Target, large ribosomal subunit protein uL29 from Gammaproteobacteria: MKINELRKKNVKDLRKEAIDLLREQFNLRMQSVSTKKIPSHKWKQISRHIARIKTLVIKKNRGKSNDGSKQSATRSRNK

Starting antibody Fv: VH: EVQLVQSGAEVKKPGESLKISCKGSGYTFTSYYIGWVRQMPGKGLEWMGYINPKKSSARYSEKFKVQVTISADKSISTAYLQWSSLKASDTAMYYCARVAFNEYFPLTVDVWGQGTLVTVSS VL: DIVMTQTPLSLSVTPGQPASISCRSSQSLLRLELFTYLHWYLQKPGQSPQLLIYEASNRFSGVPDRFSGSGSGTDFTLKISRVEAEDVGVYYCMQTFQDPITFGQGTKVEIK

Co-folded model of the target and the binder:
């Protein structure tokens, strides 16, 4: 969960980390149907981690390109 | 082989109750959600809701929330769709579906049951 | 609810000719710049639906390579490069971005 460990990961590995977090988030939402509330502490923790992954994916997709790559060839969206 | 096997076709009258089943095999039943999909005659697919069989927690589309009950018995790897009082408008094909979340893609449906035709007529 | 709109609703194709089906969502289906929650299904006559394409562009196991999916955000396309008799049926797009899960209206593909 440390930012330095996440920064070392490529987009493929960040995607894999995100799948596990999204699965946990989905399960919490399903669990809340029975309890009528979402565990807010866990939800915030997962959401923060997901937000870090999104930021790193955007950075890696933009790149500090010195190889001639341009944004018009590939584009990321905020979500 | 992963399979979802549904109970057989039903012919019912308005006002009768009904419980149809979906038995999963070839995988760990409690590791996946089971969804239910309605297809009215000549119409498209409609998502009704899904259940976590491990927790017996179900989530419904608003349209179906008071019309049906989704349940599961994890001891026999079976999910259920149930009506307390059928209407002629419940005549449709009903599919169960396995909801997958895997290392390659987000939430989707990868396995479908064969369908259960429910006919409700006077 | 996310509305999924397919066009056309019906398509009559000469065998061996291409087919193209459009699906538009009422909001973006992209999460985290990583996941596109758009999937395509085929329901052949008298059969259950079957998964063709997941995440807009990935063919499911056993799906012929004449099927391809593309698109981003809100606009998605399923293409069949050369329609065969076994490809007849109703094609549905489905979003799993948020509850409730919703389908497009379906596109019926027939051979003429």
């Amino acid at each position: 969960m440390k930012i330095n460990e996440l920064r070392k990961k490529n987009v493929k590995d960040l995607r894999k980390e995100a799948i596990d977090l999204l699965r946990e988030q989905f399960n919490l939402r399903m669990q809340s149907v029975s309890t009528k509330k979402i565990p807010s502490h866990k939800w915030k923790q997962i959401s923060r981690h997901i937000a870090r992954i999104k930021t790193l994916v955007i950075k890696k997709n933009r790149g500090k390109s010195n190889d001639g790559s341009k944004q018009s060839a590939t584009r990321s969206r905020n979500k | 082989e992963v399979q979802l096997v549904q109970s057989g076709a039903e012919v019912k009258k308005p006002g009768e109750s009904l419980k149809i089943s979906c038995k999963g095999s070839g995988y760990t039943f409690t590791s996946y959600y089971i969804g239910w999909v309605r297809q009215m005659p000549g119409k498209g697919l409609e998502w009704m809701g899904y259940i976590n069989p491990k927790k017996s927690s179900a989530r419904y589309s608003e349209k179906f929330k008071v019309q049906v009950t989704i349940s599961a018995d994890k001891s026999i790897s079976t999910a259920y769709l149930q009506w307390s009082s059928l209407k002629a408008s419940d005549t449709a094909m009903y599919y169960c579906a396995r909801v997958a979340f895997n290392e390659y893609f987000p939430l989707t449906v990868d396995v479908w049951g064969q369908g259960t035709l429910v006919t409700v007529s006077s | 609810d996310i509305v999924m709109t397919q066009t056309p609703l019906s398509l009559s194709v000469t065998p061996g000719q291409p087919a193209s089906i459009s699906c538009r969502s009422s909001q973006s289906l992209l999460r985290l710049e990583l996941f596109t929650y758009l999937h395509w299904y085929l329901q052949k006559p008298g059969q259950s639906p079957q998964l063709l394409i997941y995440e807009a562009s990935n063919r499911f196991s056993g799906v012929p390579d004449r099927f391809s999916g593309s698109g981003s955000g809100t606009d998605f396309t399923l293409k069949i490069s050369r329609v065969e008799a076994e490809d007849v049926g109703v094609y549905y797009c489905m979003q799993t971005f948020q509850d409730p899960i919703t389908f497009g209206q379906g596109t019926k593909v027939e051979i003429k």

The site is helical, with a hydrophobic surface including I19, L22, F26, M30, I50, V57 and I58, alongside basic R15, K16, R23 and R29 and polar N27 and Q31. Target residues have no prefix, H: and L: mark the binder's heavy and light chains, and numbering is sequential along each chain. All structures and binding changes are computed, not observed. Each design is built on and compared with the best so far, called the reference.

Per the model, E to Y at position L:33 probably impairs recognition of the target. In CDR-L1, L:E33 rests against I58. Tyrosine may be too bulky there, but it cannot be placed reliably, so its contacts are unknown.

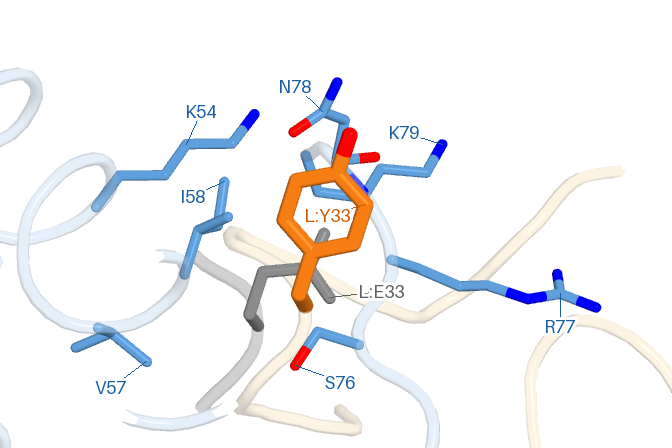
E (gray) to Y (orange) at position L:33, overlaid on the reference pose, with target residues including K54, V57 and I58 in blue. Throughout, dashed lines are the polar contacts of just the one model drawn; only those that persist from model to model count as bonds in the text.

With Y to F at position H:104 and P to F at position H:106, predicted binding is diminished. In CDR-H3, H:Y104 hydrogen-bonds to R15 through its backbone, and H:P106 only grazes R15. The new geometry is uncertain. Losing proline could loosen the loop, though neither change is tried alone.

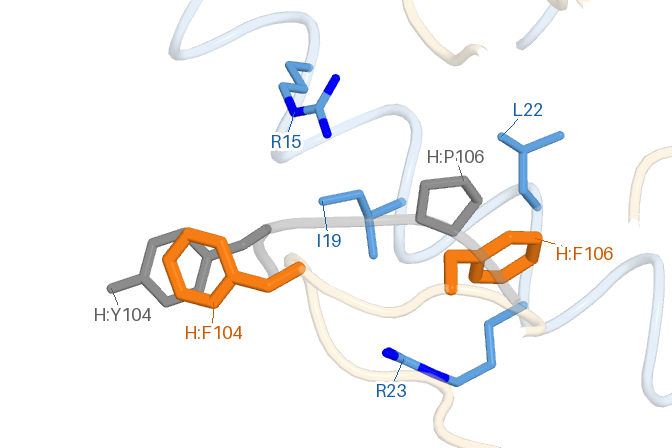
Y to F at position H:104 and P to F at position H:106, with target R15, I19, L22 and R23.

The design with F to W at position H:101 and L to T at position L:34 is expected to bind less avidly than the reference. H:F101 in CDR-H3 lies against I19, L22 and R23, with a backbone hydrogen bond to R23, while L:L34 in CDR-L1 meets R15 and V57. No dependable pose emerges. Tryptophan might crowd the helix, or the smaller, polar threonine might cover V57 poorly.

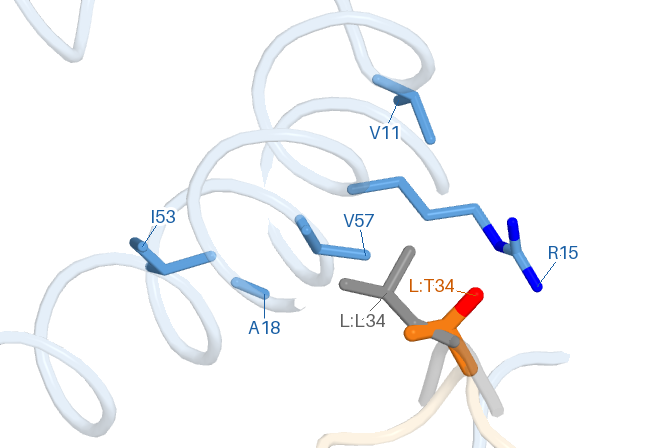
L to T at position L:34, overlaid on the reference pose near target R15, A18 and V57.

The design with Y to D at position H:50 and F to D at position H:105 behaves as a compromised binder in the model. H:Y50 in CDR-H2 contacts F26 and M30, and H:F105 in CDR-H3 brushes R15 and I19. Neither aspartate is placed with confidence. Trading rings for charges beside hydrophobic residues is a plausible cost at either position.

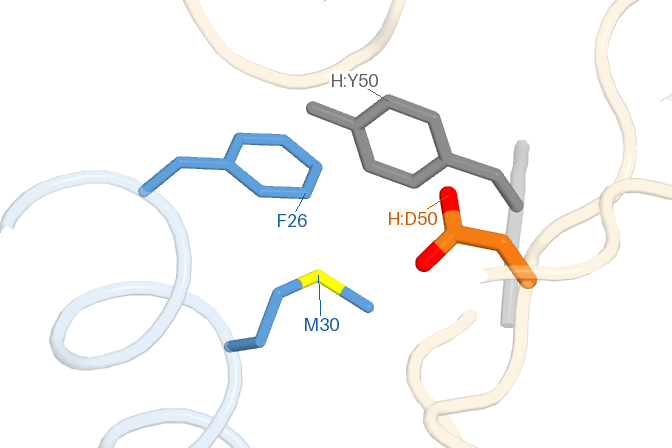
Y to D at position H:50, with target F26 and M30.

If F to M at position H:101 is tested, it is predicted to come out behind the reference. Methionine's contacts are unresolved, but it keeps the position hydrophobic. This suggests that the fit over I19, L22 and R23 also depends on the shape of the ring.

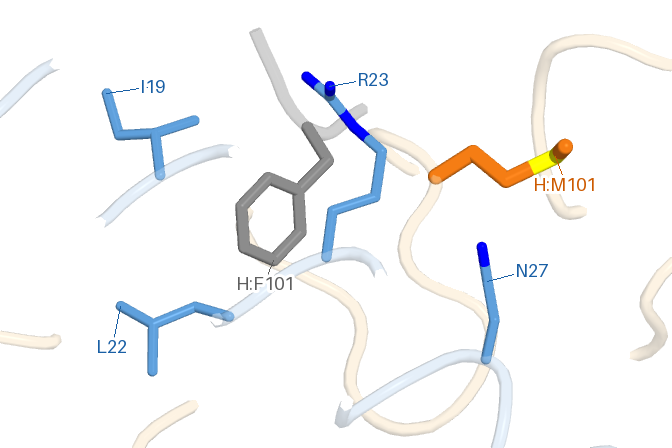
F to M at position H:101, overlaid on the reference pose near target I19, L22 and R23.

The binder bearing F to K at position H:105 is predicted to stick less well than the reference. The phenylalanine's light contact hardly explains the loss, and lysine has no reliable placement. Repulsion from R15 is possible, as is a role for the ring in supporting CDR-H3.

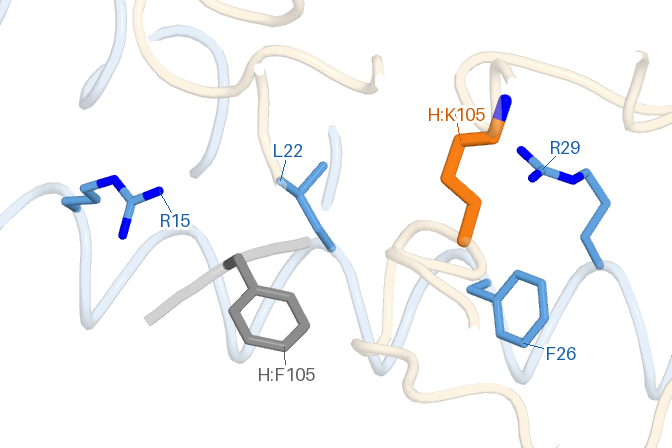
F to K at position H:105, overlaid on the reference pose with target R15, L22, F26 and R29.

Per the model, A to K at position H:58 with E to S at position L:33 probably weakens recognition. H:A58 in CDR-H2 only skims M30 and V33, and the new arrangement is unclear. Serine may be too short to reach I58 as glutamate does, although the added lysine could equally be responsible.

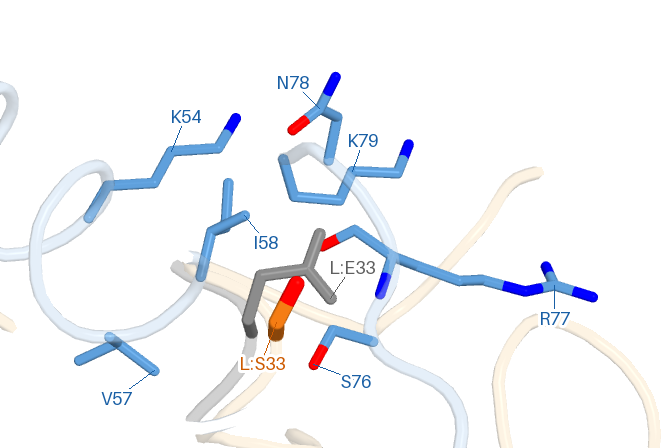
E to S at position L:33, overlaid on the reference pose near target K54, V57 and I58.

With S to G at position L:28 and F to R at position L:35, both in CDR-L1, computed binding is reduced. L:S28 has no lasting target contact, whereas L:F35 sits among R15, A18, I19 and L22. The model cannot settle on a pose, but arginine would presumably suit this hydrophobic patch beside R15 poorly.

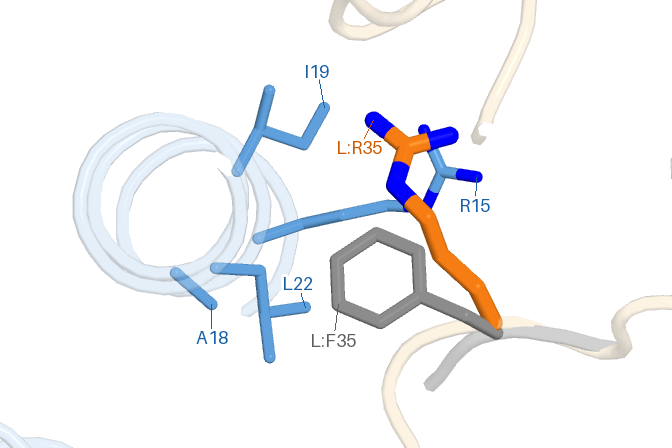
F to R at position L:35, overlaid on the reference pose near target R15, A18, I19 and L22.

The design with F to T at position H:101 is expected to bind less tightly than the reference. Threonine's placement is uncertain, but it is probably too small to span I19, L22 and R23. As with methionine, the result points to a preference for the phenyl ring.

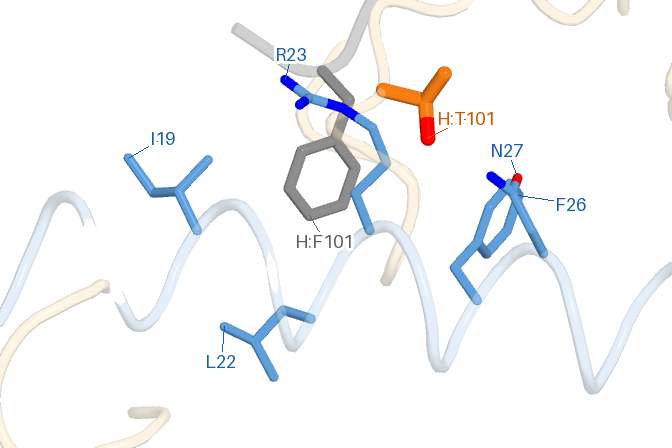
F to T at position H:101, overlaid on the reference pose near target I19, L22, R23 and F26.

The design with F to Q at position H:105 is modelled as a poorer binder. What replaces the faint contacts with R15 and I19 is unknown. Since neutral glutamine also loses, charge cannot be the whole story here, and loss of the ring is the likelier common cause.

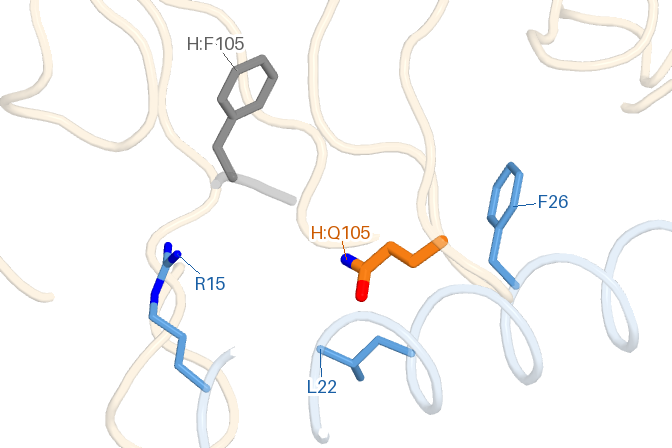
F to Q at position H:105, overlaid on the reference pose with target R15, L22 and F26.

If S to Y at position H:57 and F to S at position L:35 are tested together, they are expected to trail the reference. H:S57 in CDR-H2 lightly touches M30, Q31 and S34. The new contacts are undetermined, but serine could hardly fill the space of L:F35. Both designs lacking that ring lose, though each carries a second change.

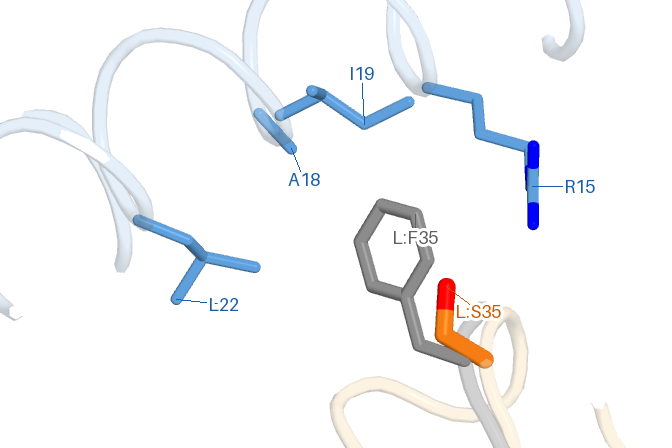
F to S at position L:35, overlaid on the reference pose near target R15, A18, I19 and L22.

The binder bearing N to D at position H:102 and E to D at position L:33 is predicted to hold the target less well than the reference. H:N102 in CDR-H3 grazes I19 and R23, and neither aspartate can be located reliably. The shorter side chain at L:33 may lose I58, or a charge near I19 may be costly.

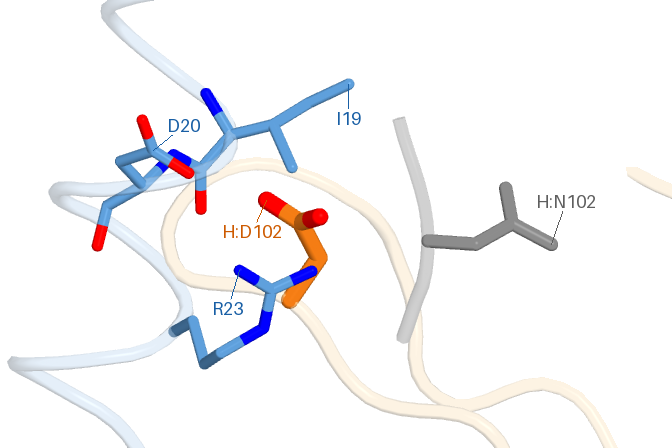
N to D at position H:102, overlaid on the reference pose near target I19, D20 and R23.

Per the model, K to D at position H:55 probably enhances recognition of the target. This CDR-H2 lysine makes no stable contact, whereas aspartate hydrogen-bonds to Q31, whose amide is a natural donor for a carboxylate. H:Y50 loses its contact with M30, apparently an affordable cost. This design becomes the reference.

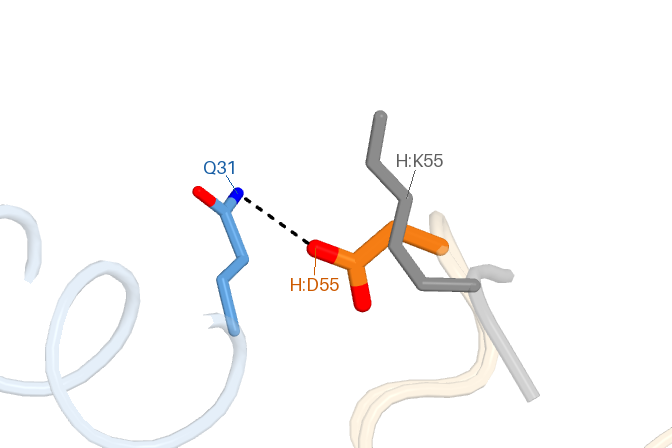
K to D at position H:55, with target Q31.

With I to M at position H:34 and Y to E at position H:104, predicted binding is greatly enhanced. Neither residue at H:34, in CDR-H1, steadily touches the target. H:E104 lacks the tyrosine's backbone hydrogen bond and only brushes R15, so direct contacts do not explain the gain. Glutamate may be attracted to this basic stretch, or methionine may adjust the binder's internal packing. Both changes pass into the reference.

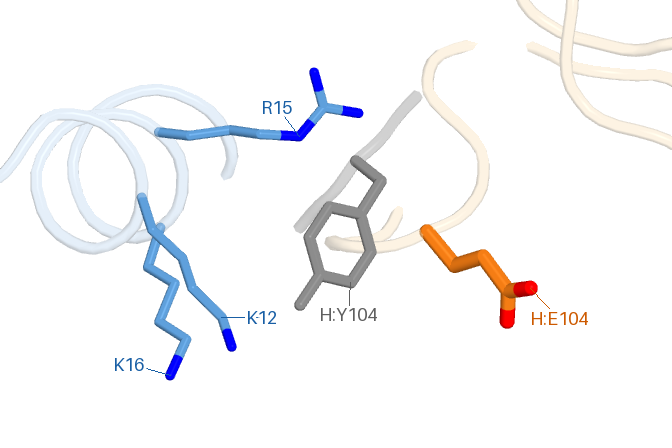
Y to E at position H:104, with target K12, R15 and K16.

The design with Y to F at position H:33 and E to Y at position L:55 is expected to bind far less avidly than the reference. H:Y33 in CDR-H1 leans on F26 and M30 and hydrogen-bonds to N27, while L:E55 in CDR-L2 forms a salt bridge with R15. No trustworthy pose results. Removing the hydroxyl and the carboxylate probably breaks both polar links, but their shares of the loss cannot be separated.

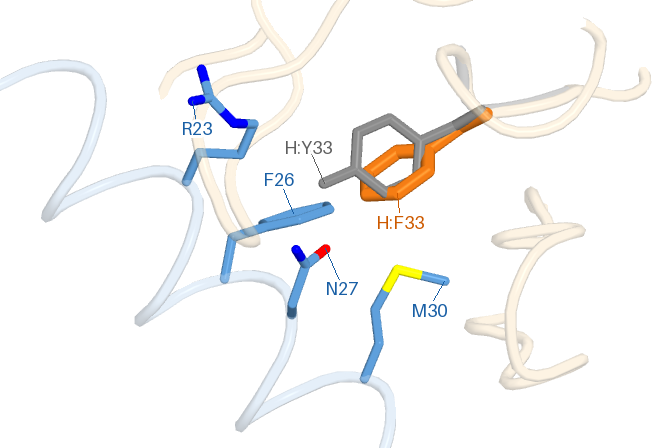
Y to F at position H:33, overlaid on the reference pose near target F26, N27 and M30.

The best design carries K to D at position H:55, I to M at position H:34 and Y to E at position H:104. It is predicted to bind far better than the start, and its interface is modelled with moderate confidence.

Final sequence: VH: EVQLVQSGAEVKKPGESLKISCKGSGYTFTSYYMGWVRQMPGKGLEWMGYINPKDSSARYSEKFKVQVTISADKSISTAYLQWSSLKASDTAMYYCARVAFNEEFPLTVDVWGQGTLVTVSS VL: DIVMTQTPLSLSVTPGQPASISCRSSQSLLRLELFTYLHWYLQKPGQSPQLLIYEASNRFSGVPDRFSGSGSGTDFTLKISRVEAEDVGVYYCMQTFQDPITFGQGTKVEIK

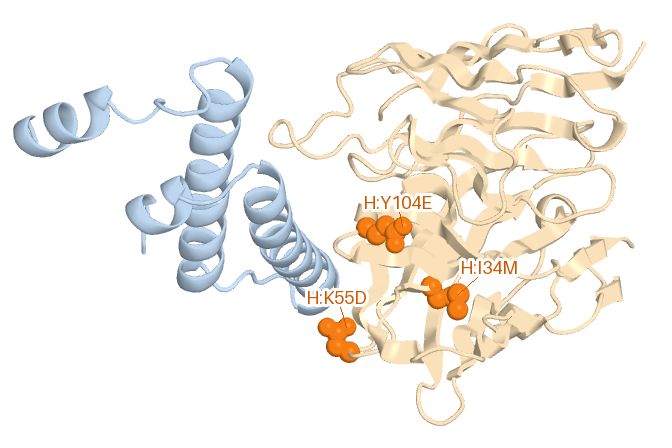
The final complex, with the target pale blue, the binder pale orange and the side chains changed from the start as orange spheres.

The predictions favor aromatic cover of the hydrophobic surface: phenylalanine at H:101 and L:35 over I19 and L22, and tyrosine at H:33 and H:50 against F26, flanked by leucines at H:107, L:32 and L:34. Single changes support keeping H:F101, L:E33 and, despite its slight contact, H:F105. The case for the other rings and the leucines rests on paired changes or contacts alone.

Around this core, the predictions favor acidic and hydrogen-bonding partners: H:D55 for Q31, H:Y33 and H:N52 for N27, H:E103 for K16, L:E55 for R15, and H:E104 near R15, taken together with H:M34. They argue against putting small or charged residues in place of the core rings, and against stripping the H:Y33 hydroxyl and L:E55 carboxylate together.